Designing a minibinder against Protein C10

The target is Protein C10 from Microgastrinae.

Target sequence: MASVTTFNADTAKAALNDVLLALNAPENVQKLSEAKESSGNEMMKMMQFIFPIVTQIQMDVIKKYGFSEGREGTIQFAQFIRTLEREDPEIARLHNQVRSYFLPSVASSPSAEASL

Starting binder: QKAKEKEEKELKKIKEFIERMAFFLIELQEFIEDNGGSSGELRRSFRSMVRFYRKLVAAHRKAKKKLQ

Predicted starting complex, target first:
Amino acid sequence: MASVTTFNADTAKAALNDVLLALNAPENVQKLSEAKESSGNEMMKMMQFIFPIVTQIQMDVIKKYGFSEGREGTIQFAQFIRTLEREDPEIARLHNQVRSYFLPSVASSPSAEASL
Amino acid sequence: QKAKEKEEKELKKIKEFIERMAFFLIELQEFIEDNGGSSGELRRSFRSMVRFYRKLVAAHRKAKKKLQ
């Protein structure tokens, strides 16, 4: 309770930047590159191969900010970010950068590649 | 026995997959909302995944009850 009540816009920006730094670490770049090659632009494959890597990295980072390890802490973190980003465009921008690793970030639909 | 333990292990793996899929779908829904719902195809992909998710949850529930 006490640790999450100190989570605010400033610590949210720090946490998201730490997640982005971790995602750009050489070992993680290699893992993500391989997962992206396996997934292409298929949403089910992105969910299966990219998303677990990103969420594990995020879990490891956010425990420094008082979130429990595992699914419950990850969900709680996401809920705090969702609330804070509505009031803070920088948090929203950082969050979108993290999401771009496992979701499409195109202005137009990814179904423009619909070979299905 | 061994067969029952293997089936319980399989059901646990499916449960973990379902939970991971649910979380991904929440993130995808938020992404669609934040981008003004501008991509009809992205929204259709989301709905297709939700339909698959619901079928998988129902099938898992039935399989789990059969083991009881």
């Amino acid at each position: 309770m006490a640790s999450v009540t100190t989570f605010n816009a400033d610590t949210a920006k720090a946490a998201l930047n730490d997640v982005l730094l971790a995602l750009n670490a050489p070992e993680n770049v290699q893992k993500l590159s391989e997962a992206k090659e396996s997934s292409g632009n298929e949403m089910m494959k992105m969910m299966q191969f990219i998303f677990p890597i990103v969420t594990q990295i995020q879990m490891d980072v956010i425990k420094k900010y008082g979130f429990s390890e595992g699914r419950e802490g990850t969900i709680q973190f996401a809920q705090f970010i969702r609330t804070l980003e509505r009031e803070d465009p920088e948090i929203a921008r950082l969050h979108n950068q993290v999401r771009s690793y496992f979701l499409p970030s195109v202005a137009s639909s990814p179904s423009a590649e619909a070979s299905l | 026995q061994k067969a029952k333990e293997k089936e319980e292990k399989e059901l646990k793996k499916i449960k973990e997959f379902i939970e991971r899929m649910a979380f991904f779908l929440i993130e995808l829904q938020e992404f669609i909302e934040d981008n003004g719902g501008s991509s009809g195809e992205l929204r259709r992909s989301f709905r297709s995944m939700v339909r698959f998710y619901r079928k998988l949850v129902a099938a898992h529930r039935k399989a789990k009850k059969k083991l009881q």

Nothing here rests on binding measurements: every structure and every effect is a prediction.

What do E16V, F24H and M49A do to the starting binder?

Result: Predicted binding is far weaker, and the complex can no longer be placed reliably. E16 has no lasting contact, but F24, on the binder's first helix, nestles among target M43, M47, F51, F102 and L103, while M49, on its second, meets target M43, M44 and M47. Polar histidine and tiny alanine probably serve this oily surface poorly. The starting binder remains the working design.

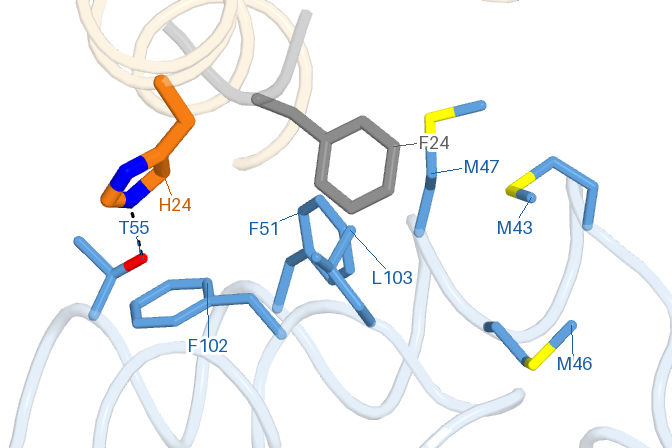
F24H beside target M43, M47, F51, F102 and L103, with the old side chain gray, the new one orange and target residues blue. In every panel, a dashed line is a polar contact in that particular model; a bond that most other predictions lack is treated as absent in the text.

How does the binder fare with M21R, F24Y and E30K?

Result: A large predicted loss, with no dependable binding arrangement, so none is kept. Arginine brings charge to where M21 lies against target M44 and M47, tyrosine adds a hydroxyl to the nonpolar site of F24, and lysine puts a positive charge near target R82. Any of these could be responsible.

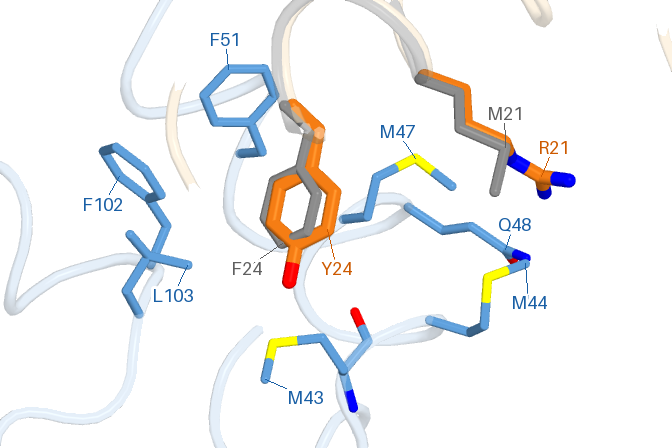
F24Y and M21R, laid onto the earlier design's pose, near target M44, M47, F51 and F102.

What follows from R20L, E30N and S38K?

Result: The modelled interface improves, and this becomes the working design. Binder R20 touches only target P52, whereas leucine also reaches M47, F51 and R71. N30 stays against target R82, and position 38, in the binder's loop, has no lasting contact before or after. A nonpolar side chain on a largely nonpolar patch is the likeliest explanation, though leucine is not tested alone.

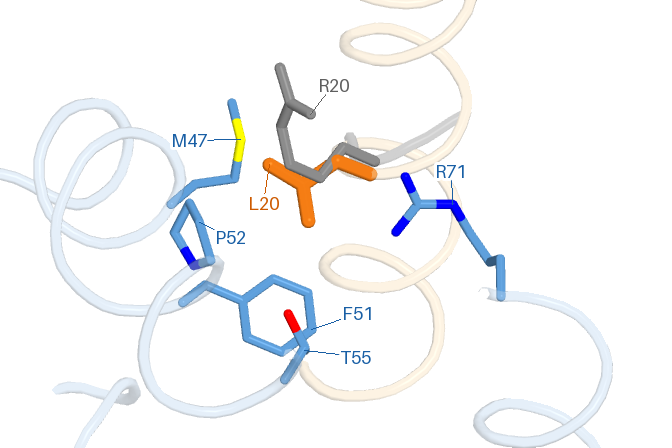
R20L with target M47, F51, P52, T55 and R71.

What happens with L20F, D34Q and F52M?

Result: The set is expected to reduce affinity sharply and is dropped. F20 keeps target F51 and P52 but loses M47 and R71. Binder D34 forms salt bridges with target R82 and R99, despite sitting near the like-charged E85; glutamine replaces these with hydrogen bonds to E85 and R99. M52 retains target M44. Poorer fit at 20 or lost charge at 34 may outweigh a new salt bridge from binder E27 to target R99.

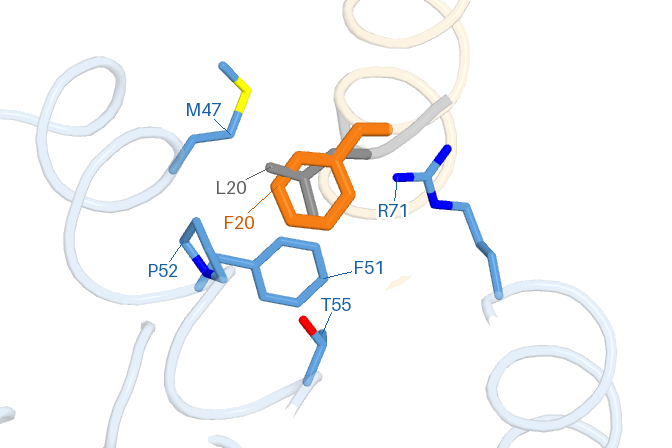
L20F with target M47, F51, P52 and R71.

And with L20I and L28M?

Result: Predicted binding is essentially unchanged, and the working design stays. I20 touches only target F51, while M28 preserves leucine's contacts with target M43 and L103, and binder L42 now reaches M43 too. Both positions seem to accept a similar aliphatic side chain, although a loss and a gain could be cancelling.

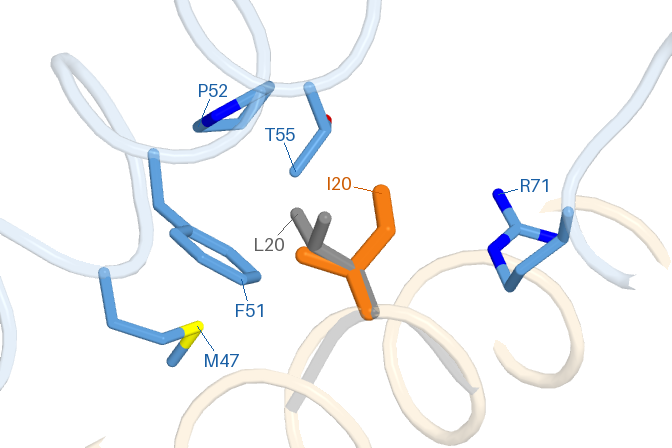
L20I with target M47, F51, P52 and R71.

What is the effect of pairing L20F with M21E?

Result: The modelled interface deteriorates badly, so the pair is set aside. F20 again contacts only target F51 and P52. E21 keeps target M47 but loses M44, and binder F17 parts from target Q48. A carboxylate beside methionines is plausibly costly, but the ring at 20 may share the blame.

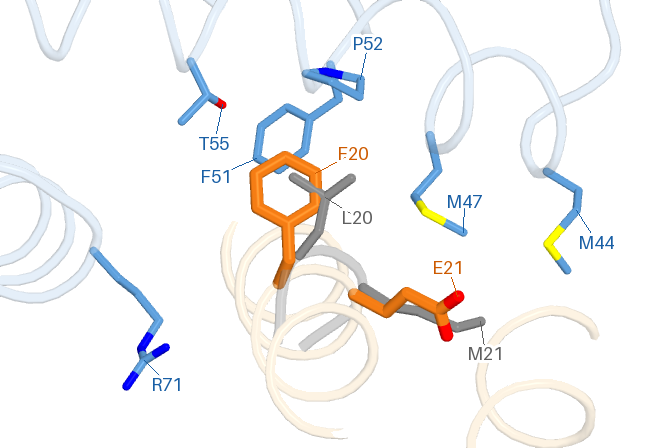
L20F and M21E with target M44, M47, F51 and P52.

How do E19F and L42H affect the complex?

Result: They are expected to enhance affinity, and both join the working design. F19 gives up glutamate's salt bridge to target R71 but lies against R71 and I75. On the second helix, L42 touches only target P104; histidine adds M43 and V106 and hydrogen-bonds to the P104 backbone. Elsewhere, binder L20 reaches target T55 and binder E27 hydrogen-bonds to target H95, though binder K15 now sits near the like-charged R71. Histidine's ability to both pack and hydrogen-bond may suit this target loop.

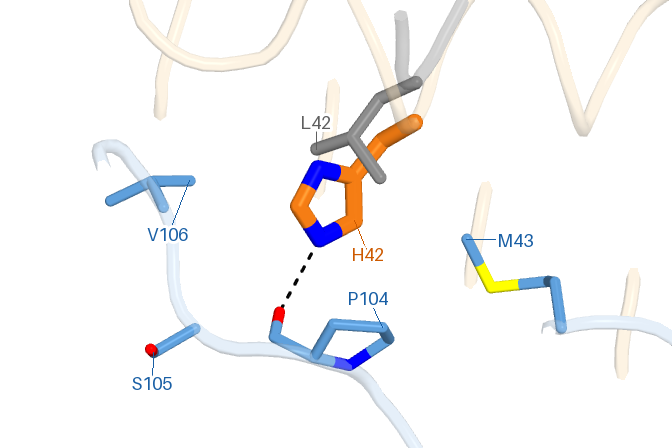
L42H with target M43, P104, S105 and V106.

What comes of L28Y, F31H and D34N?

Result: Predicted binding is much weaker, and the mutations are discarded. Y28 still meets target M43 and L103. H31 keeps target L103 and V106 and gains a hydrogen bond to the P104 backbone, but leaves R99. N34 forfeits the salt bridges to target R82 and R99, only grazing N96 and R99. The link from binder E27 to target H95 also goes. Weakened contact with the arginines is a plausible cause.

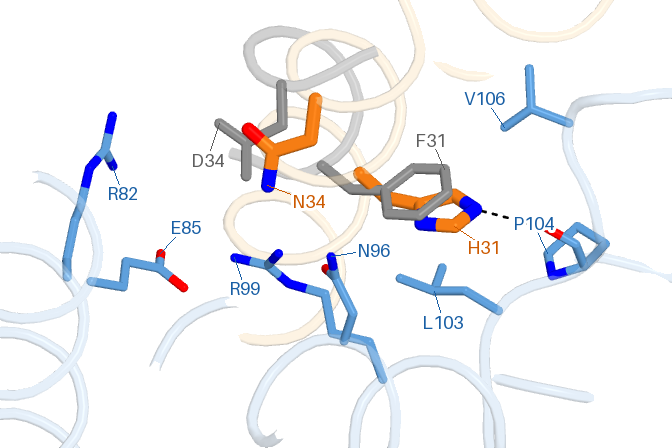
F31H and D34N with target R82, R99, L103, P104 and V106.

What about F24V with S39D?

Result: This round brings a large predicted loss and is not carried forward. Of the target residues around F24, valine reaches only F51, while D39 loses serine's faint contact with target V106. The binder shifts, with its M21 leaving target M44 and its F23 trading target F51 for F102. Valine is probably too small to fill the ring's place.

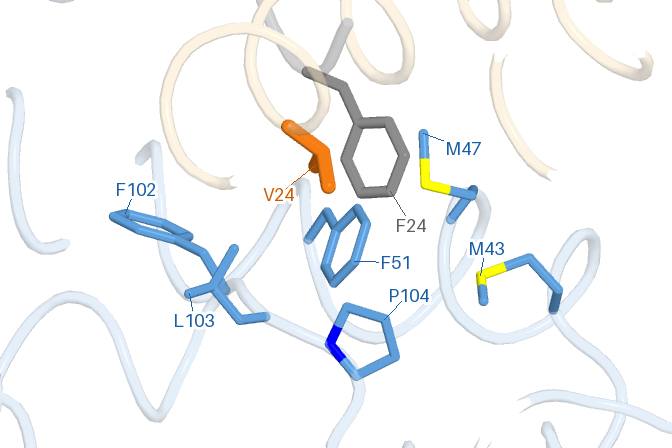
F24V with target M43, M47, F51, F102 and L103.

How does F24L fare alongside N35H?

Result: The modelled interface deteriorates severely, leaving no trustworthy placement, and neither is kept. Leucine is nonpolar but lacks the broad, flat face that F24 offers target F51 and F102. Histidine also replaces binder N35, which rests against target V106, so the cause cannot be pinned on one position.

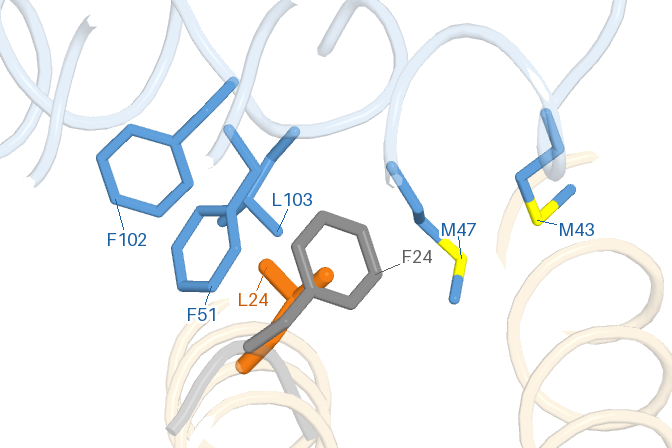
F24L with target M43, M47, F51, F102 and L103.

What if N35H is combined with L28K?

Result: Predicted binding is again far weaker, so the working design stands. K28 holds target L103 but loses M43, and H35 leaves target V106 for a glancing contact with N96. Binder H42 loses target M43, V106 and its backbone hydrogen bond. A charge in this nonpolar spot, or a bulkier residue at 35, may unsettle the grip on the target loop.

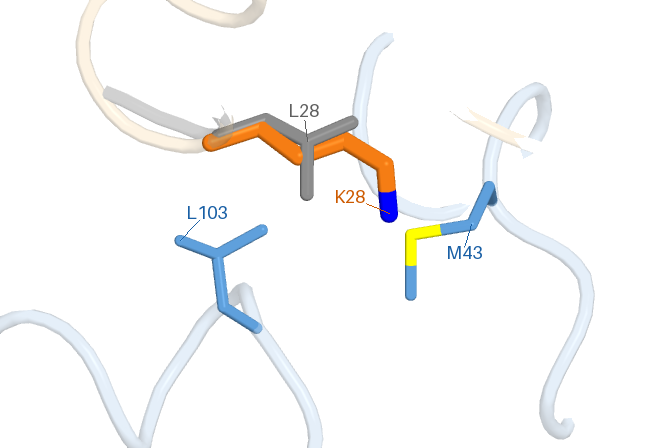
L28K with target M43 and L103.

What do F19L, K38Q and M49D bring?

Result: They are expected to reduce affinity greatly and are left behind. L19 has no lasting hold on target R71 or I75, and Q38 loses the contact with target V106 that K38 makes in the working design. D49 merely brushes target M43 and M44 and misses M47. A short, charged side chain among these methionines is the leading suspect.

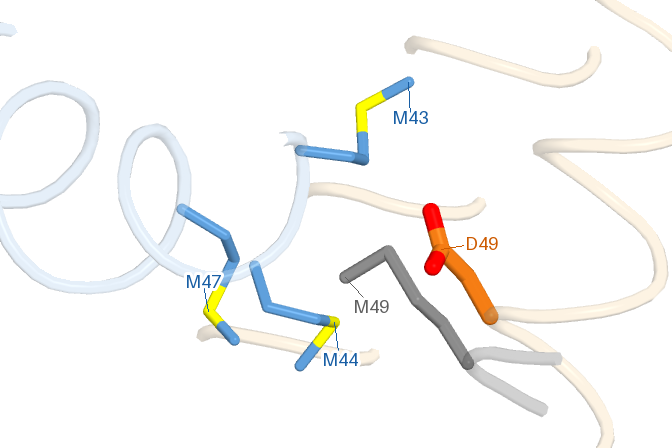
M49D with target M43, M44 and M47.

How does the binder respond to F19D and F23L?

Result: There is no clear predicted change, and the pair is not adopted. D19 loses target I75 but forms a salt bridge with R71. L23 keeps target F51, T74 and I75 while giving up T55 and A78. The ring at 19 thus looks replaceable, hinting that L42H matters more in their shared gain.

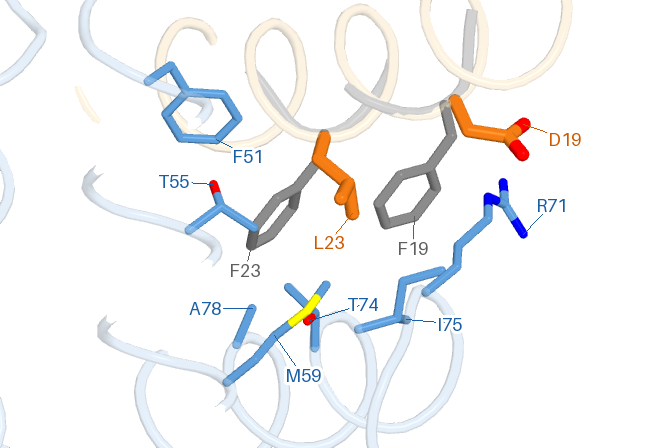
F23L and F19D with target F51, T55, R71, T74, I75 and A78.

And to F19D with F31K and S39A?

Result: Predicted binding is weaker, so these are dropped. D19 touches target R71, this time without a salt bridge. K31 keeps phenylalanine's target neighbours R99, L103 and V106, and A39, like serine, only skims target V106. Binder E27 loses its salt bridge to target R99, and binder H42 moves its backbone hydrogen bond from target P104 to S105. Since F19D is tolerated in the previous round, the positive lysine beside R99 seems the likelier cause.

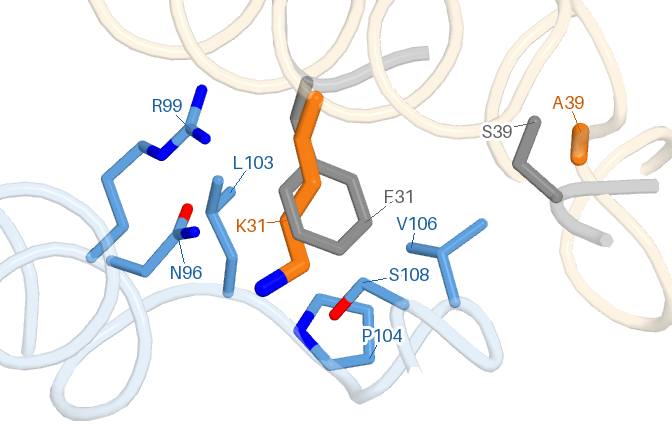
F31K and S39A with target R99, L103, P104 and V106.

What changes with K13R, F23L and F52A?

Result: Predicted binding holds about level, and the working design is retained. Position 13 has no lasting contact either way. L23 now touches only target F51, and A52 scarcely reaches target M44. The contacts do not explain why so much lost packing costs so little, but neither ring appears essential.

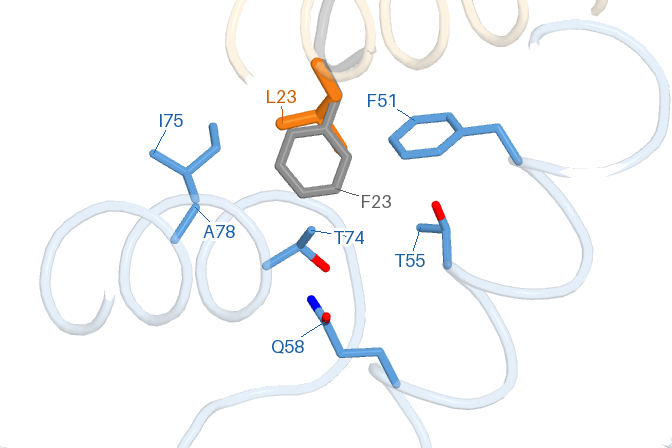
F23L with target F51, T55, T74, I75 and A78.

Where do E27Q and F31Y lead?

Result: The modelled interface is about as good as before, and neither is taken up. Q27 loses the hydrogen bond to target H95 and the salt bridge to R99, but keeps F102 and adds F51. Y31 preserves contact with target R99, L103 and V106 and hydrogen-bonds to the V106 backbone, which may offset the loss.

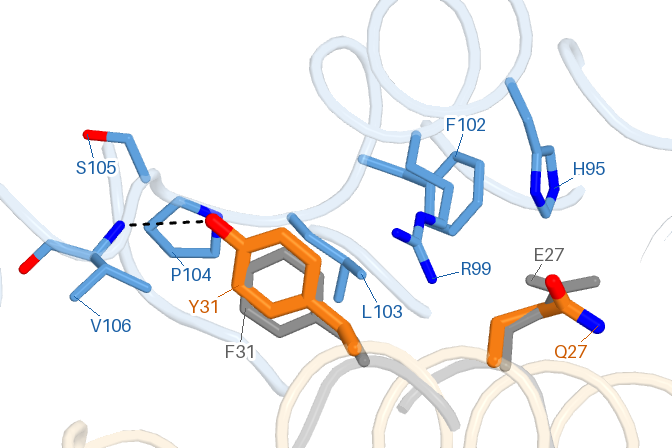
E27Q and F31Y with target H95, R99, F102, L103 and V106.

What is the outcome of F23M, F24L and F52W?

Result: A large predicted loss, and the set is not kept. M23 retains only target F51 and I75. L24 keeps target M47, F51 and F102 but loses M43 and L103, while W52 adds target M47 to M44. Binder F31 and D34 both lose their hold on target R99. As positions 23 and 52 tolerate other changes, suspicion falls mainly on F24L.

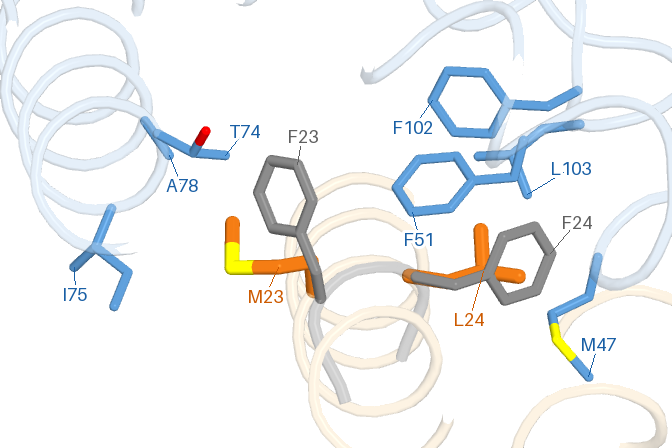
F24L and F23M with target M47, F51, I75, F102 and L103.

The best design overall carries E19F, R20L, E30N, S38K and L42H. Its predicted binding is far stronger than the starting binder's, and its interface is modelled with confidence.

Final binder: QKAKEKEEKELKKIKEFIFLMAFFLIELQNFIEDNGGKSGEHRRSFRSMVRFYRKLVAAHRKAKKKLQ

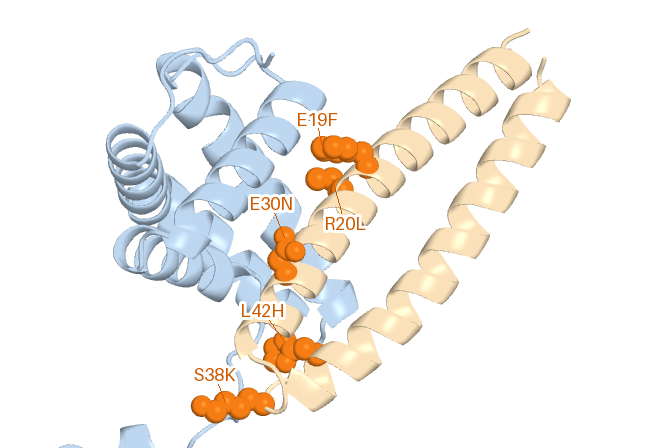
The whole final complex, with the target pale blue, the binder pale orange and side chains that differ from the start as orange spheres.

What does this target want from a binder?

The predictions favor a nonpolar core built around binder F24, facing target M43, M47, F51, F102 and L103. Every variant replacing that ring fares far worse, though always alongside other mutations. Around it they favor methionine at binder positions 21 and 49, against the target's methionines, leucine or isoleucine at 20, and leucine or methionine at 28.

Toward the target's arginines and nearby loop, they favor aspartate at binder position 34 for R82 and R99, phenylalanine or tyrosine at 31, asparagine at 35, and histidine at 42 to bond with the P104 backbone. Binder positions 19, 23, 27 and 52 appear more forgiving.

With the caution that mutations come in groups, the predictions argue against charge at binder positions 21, 28, 31 and 49, phenylalanine at 20, histidine at 35, a neutral amide at 34, and anything smaller or more polar than phenylalanine at 24.